# Editing a nanobody against an antibiotic biosynthesis monooxygenase

The target was an antibiotic biosynthesis monooxygenase from Oceanospirillales, possibly a single domain of it.

Target sequence: MYVVIFTANIKELDQHYISLADTLRQRAIEIYGCTEFISTSQSKREVALSYWPSLESIKRWKADELHLEAQELGKLSWYRGYRVQVCEVLHSYSD

Starting nanobody, numbered sequentially like the target: EVQLVESGGGVVQPGGSLRLSCVASRISESIDMLAWYRQTPGNQRDWLATIFRLGYKLYADSVKGRFTVSRDNAKNTVYLQMNSLRPEDTALYYCRDHEYGYWGQGTLVTVSS

This is the structural model for those sequences.
Amino acid sequence: MYVVIFTANIKELDQHYISLADTLRQRAIEIYGCTEFISTSQSKREVALSYWPSLESIKRWKADELHLEAQELGKLSWYRGYRVQVCEVLHSYSD
Amino acid sequence: EVQLVESGGGVVQPGGSLRLSCVASRISESIDMLAWYRQTPGNQRDWLATIFRLGYKLYADSVKGRFTVSRDNAKNTVYLQMNSLRPEDTALYYCRDHEYGYWGQGTLVTVSS
Repeated sequence: MYVVIFTANIKELDQHYISLADTLRQRAIEIYGCTEFISTSQSKREVALSYWPSLESIKRWKADELHLEAQELGKLSWYRGYRVQVCEVLHSYSD
Repeated sequence: EVQLVESGGGVVQPGGSLRLSCVASRISESIDMLAWYRQTPGNQRDWLATIFRLGYKLYADSVKGRFTVSRDNAKNTVYLQMNSLRPEDTALYYCRDHEYGYWGQGTLVTVSS
């Protein structure tokens, strides 16, 4: 199980951003095998976590043409900066 | 440098339809992403619709189901088909090139009985 951690410093958010982000979340889950997608914002920092069964599923998602176009739009319009980390989940438990 | 020219605005009755055009002149590159906005006096420009390079389309909730964006690459033109028009759709309509950030001059749409 892998988690992709997206962290961004937000320049501006609008309905356009919200609509595109929701579309991308749905595509990741429905087409590319993302098992869970959670996001939250604090001040002008956004954090998004997505969970993936394999590195191959993440690779396919990174190559999605709408995802690539949206990343370019985000750099131009909505983010001052962002970071992506791909992590392996070594242990998991819940209550 | 990209120049954008909107056209197709006019006066129409409630319930009517209009088709707006945005023609892009390119100096060096294709336009990948183009969006439509509208503005009423004293307000910020509101996003309406975006068409992406591969044809994916995105709409604001306020126009979903009534407006349709489309593209003719041979003519380097993006269209906004507006159906079931309402008085609150009265505004100056702009297209925008999001890759370079250019705006057109706008075309006026008036919906009145």

All structures here were computed, and all binding outcomes are predictions drawn from them, not measurements.

## Round 1: Tyr56Glu

What Tyr56Glu produced was much weaker predicted binding. In the binder's CDR2 loop, Tyr56 had rested against the target's Leu66, whereas the glutamate variant could not be placed reliably. A charged carboxylate was probably a poor substitute for an aromatic ring beside leucine. The starting design remained the current lead.

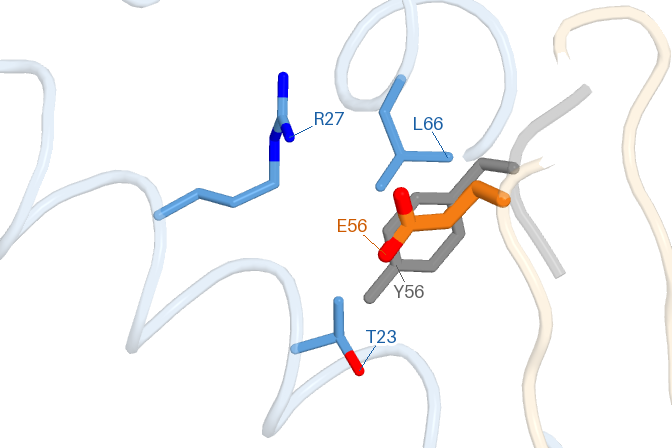
Tyr56Glu near target Thr23, Arg27 and Leu66, with the old side chain gray, the new one orange and target residues blue. Dashes in these pictures mark polar contacts in a single prediction; the text follows the consensus of the predictions, so the two can differ.

## Round 2: Phe52Arg

The affinity prediction for Phe52Arg was a steep decline from the current lead. Phe52, also in CDR2, had contacted the target's Leu20, Leu66, Glu69 and Leu73. Arginine left the complex without a dependable arrangement, plausibly because it brought a charge among three leucines. The edit was dropped.

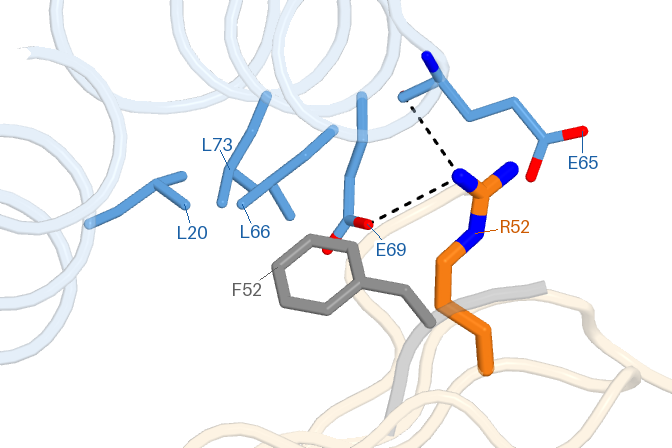
Phe52Arg with target Leu20, Glu65, Leu66, Glu69 and Leu73.

## Round 3: Tyr59Asp

Tyr59Asp was modeled next, and it appeared to impair binding. This CDR2 tyrosine had only grazed the target's Ser19, yet the aspartate variant had no trustworthy placement. So small a contact did not explain the loss. Tyrosine was kept.

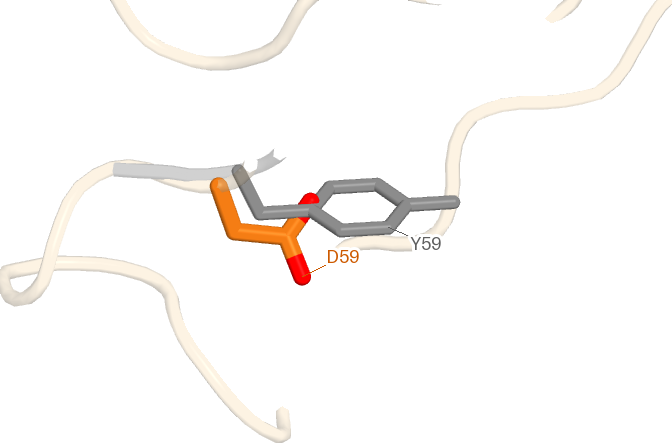
Tyr59Asp, with no target residue close enough to draw.

## Round 4: Met33His

Met33His left predicted binding essentially unaltered. In CDR1, Met33 had lain against the target's Leu73, while histidine only brushed Glu69 and Glu72. Elsewhere, the binder's Glu99 settled against target Leu76 and approached the like-charged Glu72. Gains and losses may have offset each other, and the current lead stood.

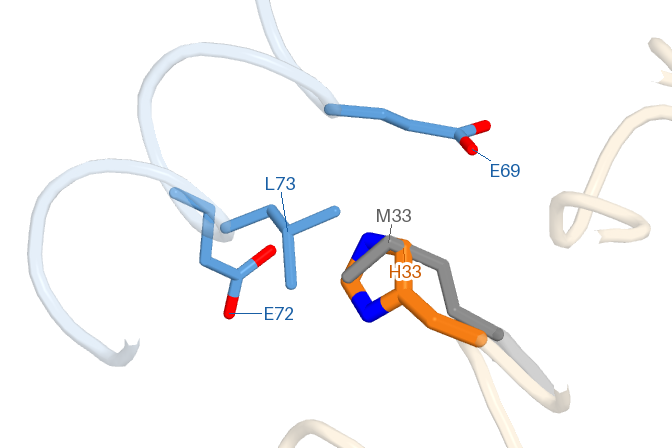
Met33His with target Glu69, Glu72 and Leu73.

## Round 5: Leu58Glu

With Leu58Glu, predicted affinity fell far below that of the current lead. The CDR2 leucine had covered Ser19, Leu20 and Thr23 on a target helix, and its replacement yielded no reliable complex. Covering those uncharged residues with a carboxylate probably cost both nonpolar contact and favorable hydration. The edit was discarded.

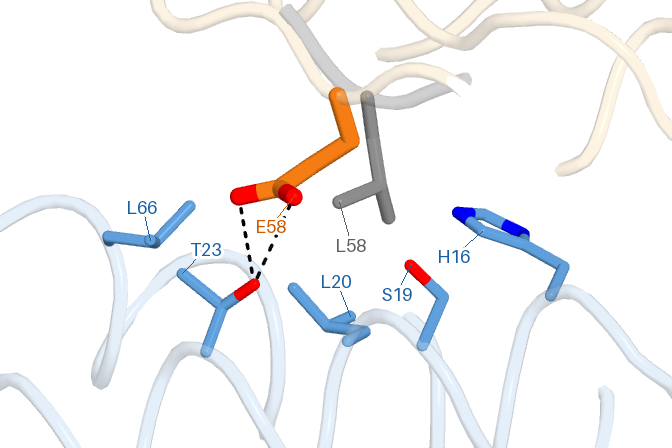
Leu58Glu with target His16, Ser19, Leu20, Thr23 and Leu66.

## Round 6: Glu99Lys

In the model, Glu99Lys appeared to enhance binding. Both side chains at this CDR3 position made only glancing contact with the target's Leu76. Elsewhere, binder His98 gained a hydrogen bond to target Ser77, and binder Asp32 drew near the like-charged target Glu69.

The new hydrogen bond may have helped, as may the removal of a negative charge near an acidic stretch of the target, although the lysine formed no salt bridge. This variant became the current lead.

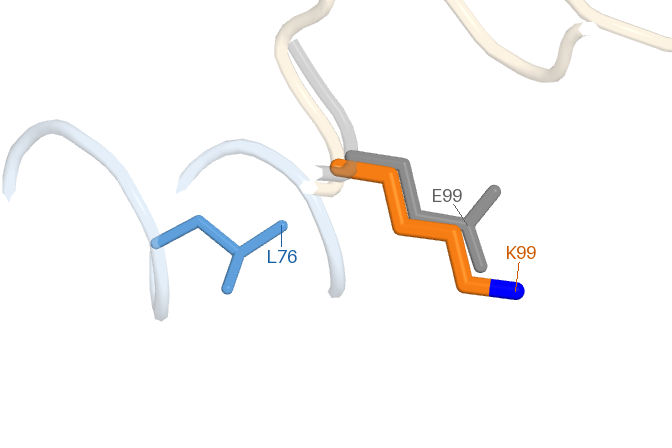
Glu99Lys with target Leu76.

## Round 7: Arg53Tyr

The result of Arg53Tyr was weaker predicted binding. Arg53 in CDR2 had made a backbone hydrogen bond with the target's Glu69, a residue that tyrosine scarcely reached. Binder Asp32 was no longer close to Glu69, but any relief of repulsion was evidently outweighed, perhaps by losing the bond and a positive charge. Arginine stayed.

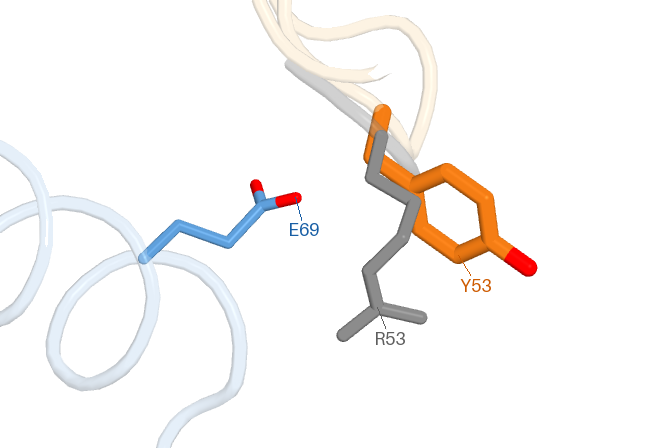
Arg53Tyr with target Glu69.

## Round 8: His98Lys

The predicted affinity of His98Lys was far below that of the current lead. His98 in CDR3 had touched the target's His16 and Leu73 and hydrogen-bonded to Ser77. With lysine, the binder's position became uncertain. A full charge probably suited this partly nonpolar spot poorly, despite the favorable prediction for lysine one position along. The edit was dropped.

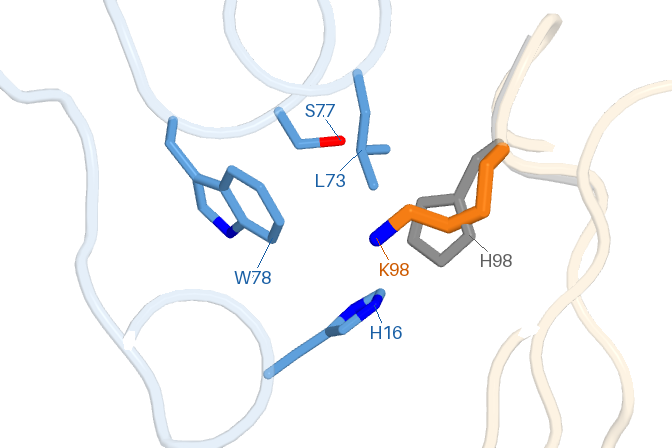
His98Lys laid onto the earlier design's pose, with target His16, Leu73, Ser77 and Trp78.

## Round 9: Leu54Gly

Modeling suggested that Leu54Gly strengthened binding. The CDR2 leucine had leaned on the target's Glu65, whereas glycine made a backbone hydrogen bond with Glu69. Binder Arg53 gained a salt bridge to target Glu72, while binder His98 lost its bond to target Ser77.

Glycine permits backbone angles that other residues disfavor, and it may have let the loop fit the acidic helix more closely. The edit joined Glu99Lys in the current lead.

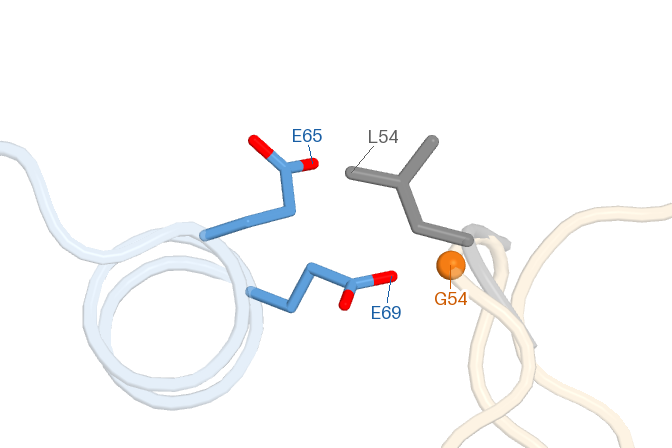
Leu54Gly with target Glu65 and Glu69.

## Round 10: Phe52Tyr

What Phe52Tyr produced was about the same predicted binding. Tyrosine preserved the ring's contacts with the target's Leu20, Leu66 and Glu69, lost Leu73 and added a hydrogen bond to His16. The shared aromatic ring seemed to matter more than the hydroxyl. Phenylalanine was retained.

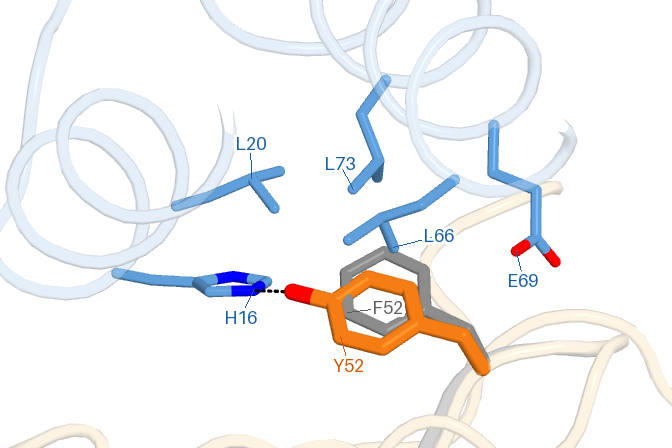
Phe52Tyr with target His16, Leu20, Leu66, Glu69 and Leu73.

## Round 11: Met33Ile

Predicted affinity with Met33Ile showed no real departure from the current lead. Methionine by then rested on the target's Glu72 and Leu73, while the shorter, branched isoleucine only skimmed these and Glu69. As with histidine, looser contact cost little, suggesting a tolerant position. Methionine stayed.

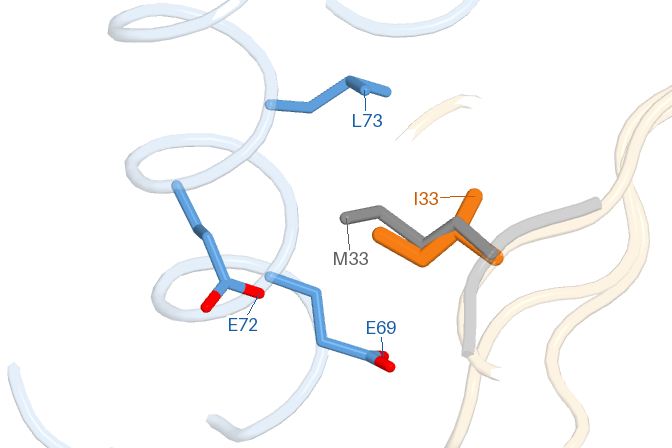
Met33Ile with target Glu69, Glu72 and Leu73.

## Round 12: His98Tyr

When His98Tyr was modeled, binding appeared largely unaffected. Tyrosine kept histidine's contacts with the target's His16 and Leu73 and added a hydrogen bond to His16. Such a bond may gain little when its partners must give up bonds to water. The current lead was unchanged.

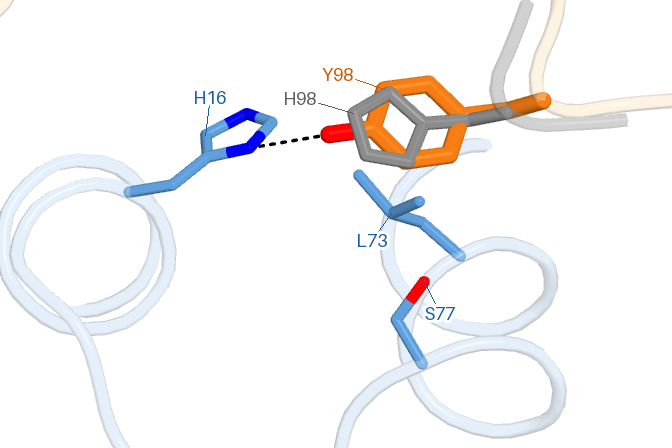
His98Tyr with target His16, Leu73 and Ser77.

## Round 13: Phe52Arg

Tried again on the current lead, Phe52Arg gave much weaker predicted binding. Phenylalanine had still been contacting the target's Leu20, Leu66, Glu69 and Leu73, and arginine again prevented a credible placement. Since tyrosine had been tolerated, the leucine patch seemed to favor an uncharged ring, even with a glutamate alongside. The edit was discarded.

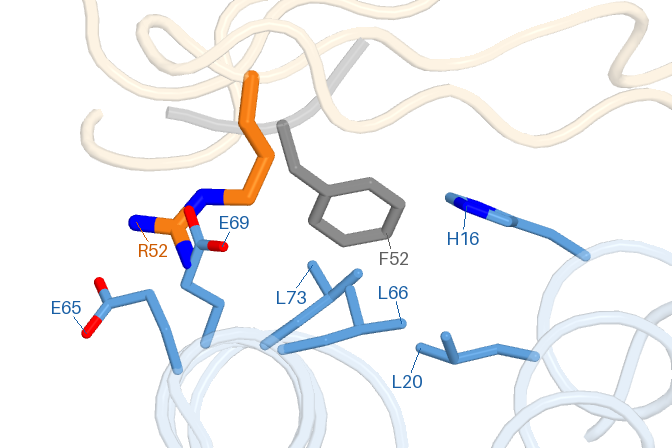
Phe52Arg laid onto the earlier design's pose, with target His16, Leu20, Glu65, Leu66, Glu69 and Leu73.

## Round 14: Gly54Asn

For Gly54Asn, the affinity prediction was a decline from the current lead. Asparagine kept the backbone hydrogen bond with the target's Glu69, so the contacts did not explain the difference. Glycine had now outperformed both a nonpolar and a polar residue, perhaps through its small size or flexibility, and it was kept.

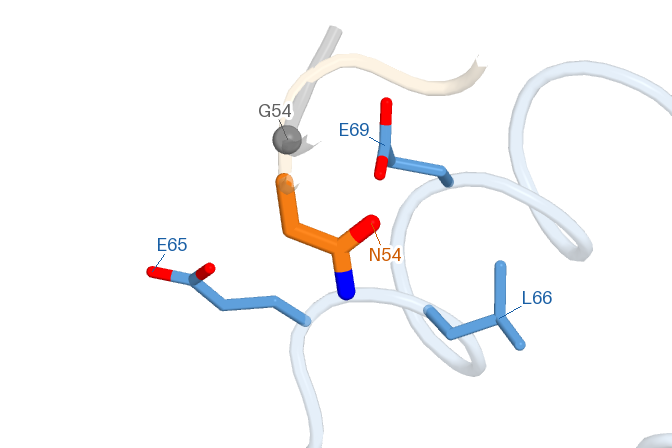
Gly54Asn with target Glu65, Leu66 and Glu69.

## Round 15: His98Leu

The model of His98Leu pointed to enhanced binding. Histidine had touched the target's His16 and Leu73, but leucine met only Leu73, and binder Arg53 lost a salt bridge it had been making to target Glu69.

With fewer contacts, the gain may have come from a better chemical match between two leucines. That reading fit the whole series at this position, in which polar rings fared alike and charged lysine fared far worse. The edit entered the current lead.

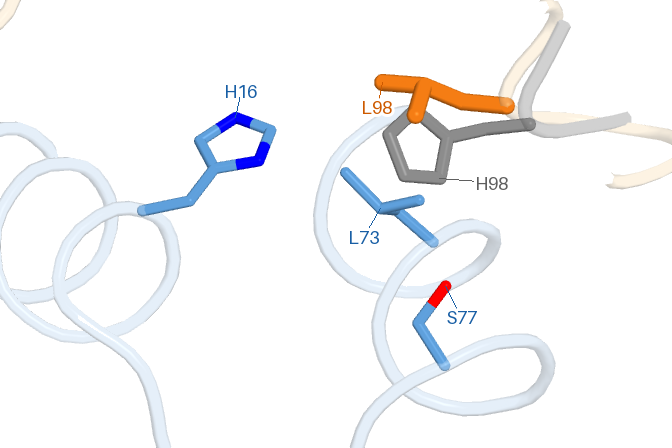
His98Leu with target His16, Leu73 and Ser77.

## Round 16: Asp32Lys

Asp32Lys produced essentially unaltered predicted binding. The CDR1 aspartate had sat near the like-charged Glu69 and Glu72 of the target, while lysine made no lasting contact. Any repulsion was probably mild, and reversing the charge created no salt bridge. The edit was not carried forward.

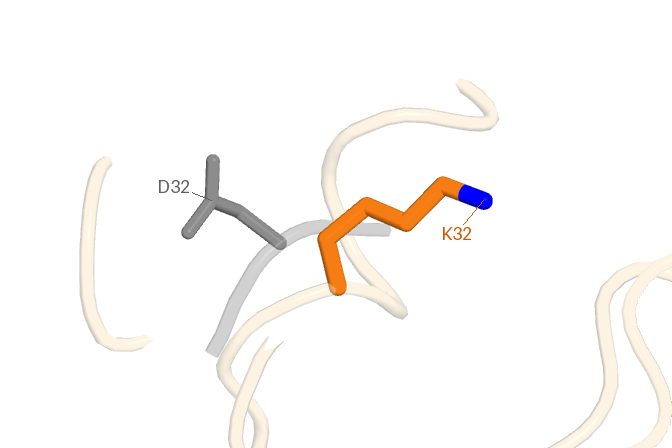
Asp32Lys, with no target residue close enough to draw.

## The resulting design: Leu54Gly + His98Leu + Glu99Lys

The best design overall came from round 15. Its predicted binding was far better than that of the starting nanobody, and its interface was modeled with confidence.

Final sequence: EVQLVESGGGVVQPGGSLRLSCVASRISESIDMLAWYRQTPGNQRDWLATIFRGGYKLYADSVKGRFTVSRDNAKNTVYLQMNSLRPEDTALYYCRDLKYGYWGQGTLVTVSS

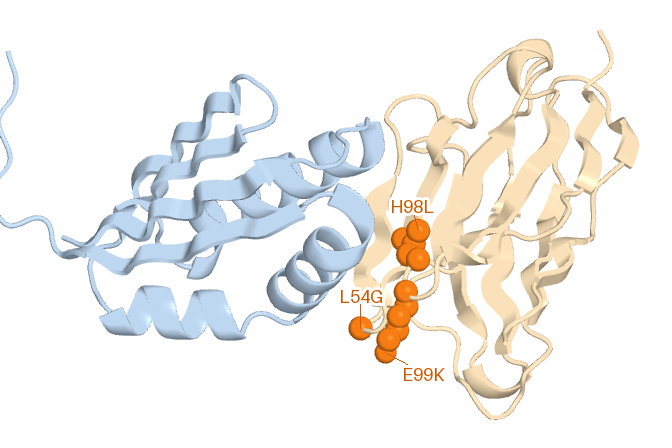
The whole final complex, with the target pale blue, the binder pale orange and side chains that differ from the start as orange spheres.

## What the predictions favored

The target offered a helical surface with a nonpolar patch, made of Leu20, Leu66 and Leu73, bordered by glutamates. Over that patch, the predictions favored uncharged binder residues: phenylalanine or tyrosine at 52, tyrosine at 56, and leucine at 58 and 98. Every charged replacement tried at these positions caused a large predicted loss.

Beside the target's Glu69 and Glu72, the models favored binder Arg53 and Gly54, which together supplied backbone hydrogen bonds and a salt bridge. They disfavored tyrosine at 53 and either leucine or asparagine at 54. Lysine was preferred to glutamate at the peripheral position 99, and aspartate was disfavored at 59, while positions 32 and 33 tolerated the changes tried.

The binder's framework Trp47 lay against target Gln15, His16 and Ser19, and binder Thr50 hydrogen-bonded to His16. Neither was edited, so their importance went untested. Extra hydrogen bonds to His16 brought no predicted gain. Overall, the predictions favored covering the leucines with nonpolar side chains and reserving positive charge for the acidic edge.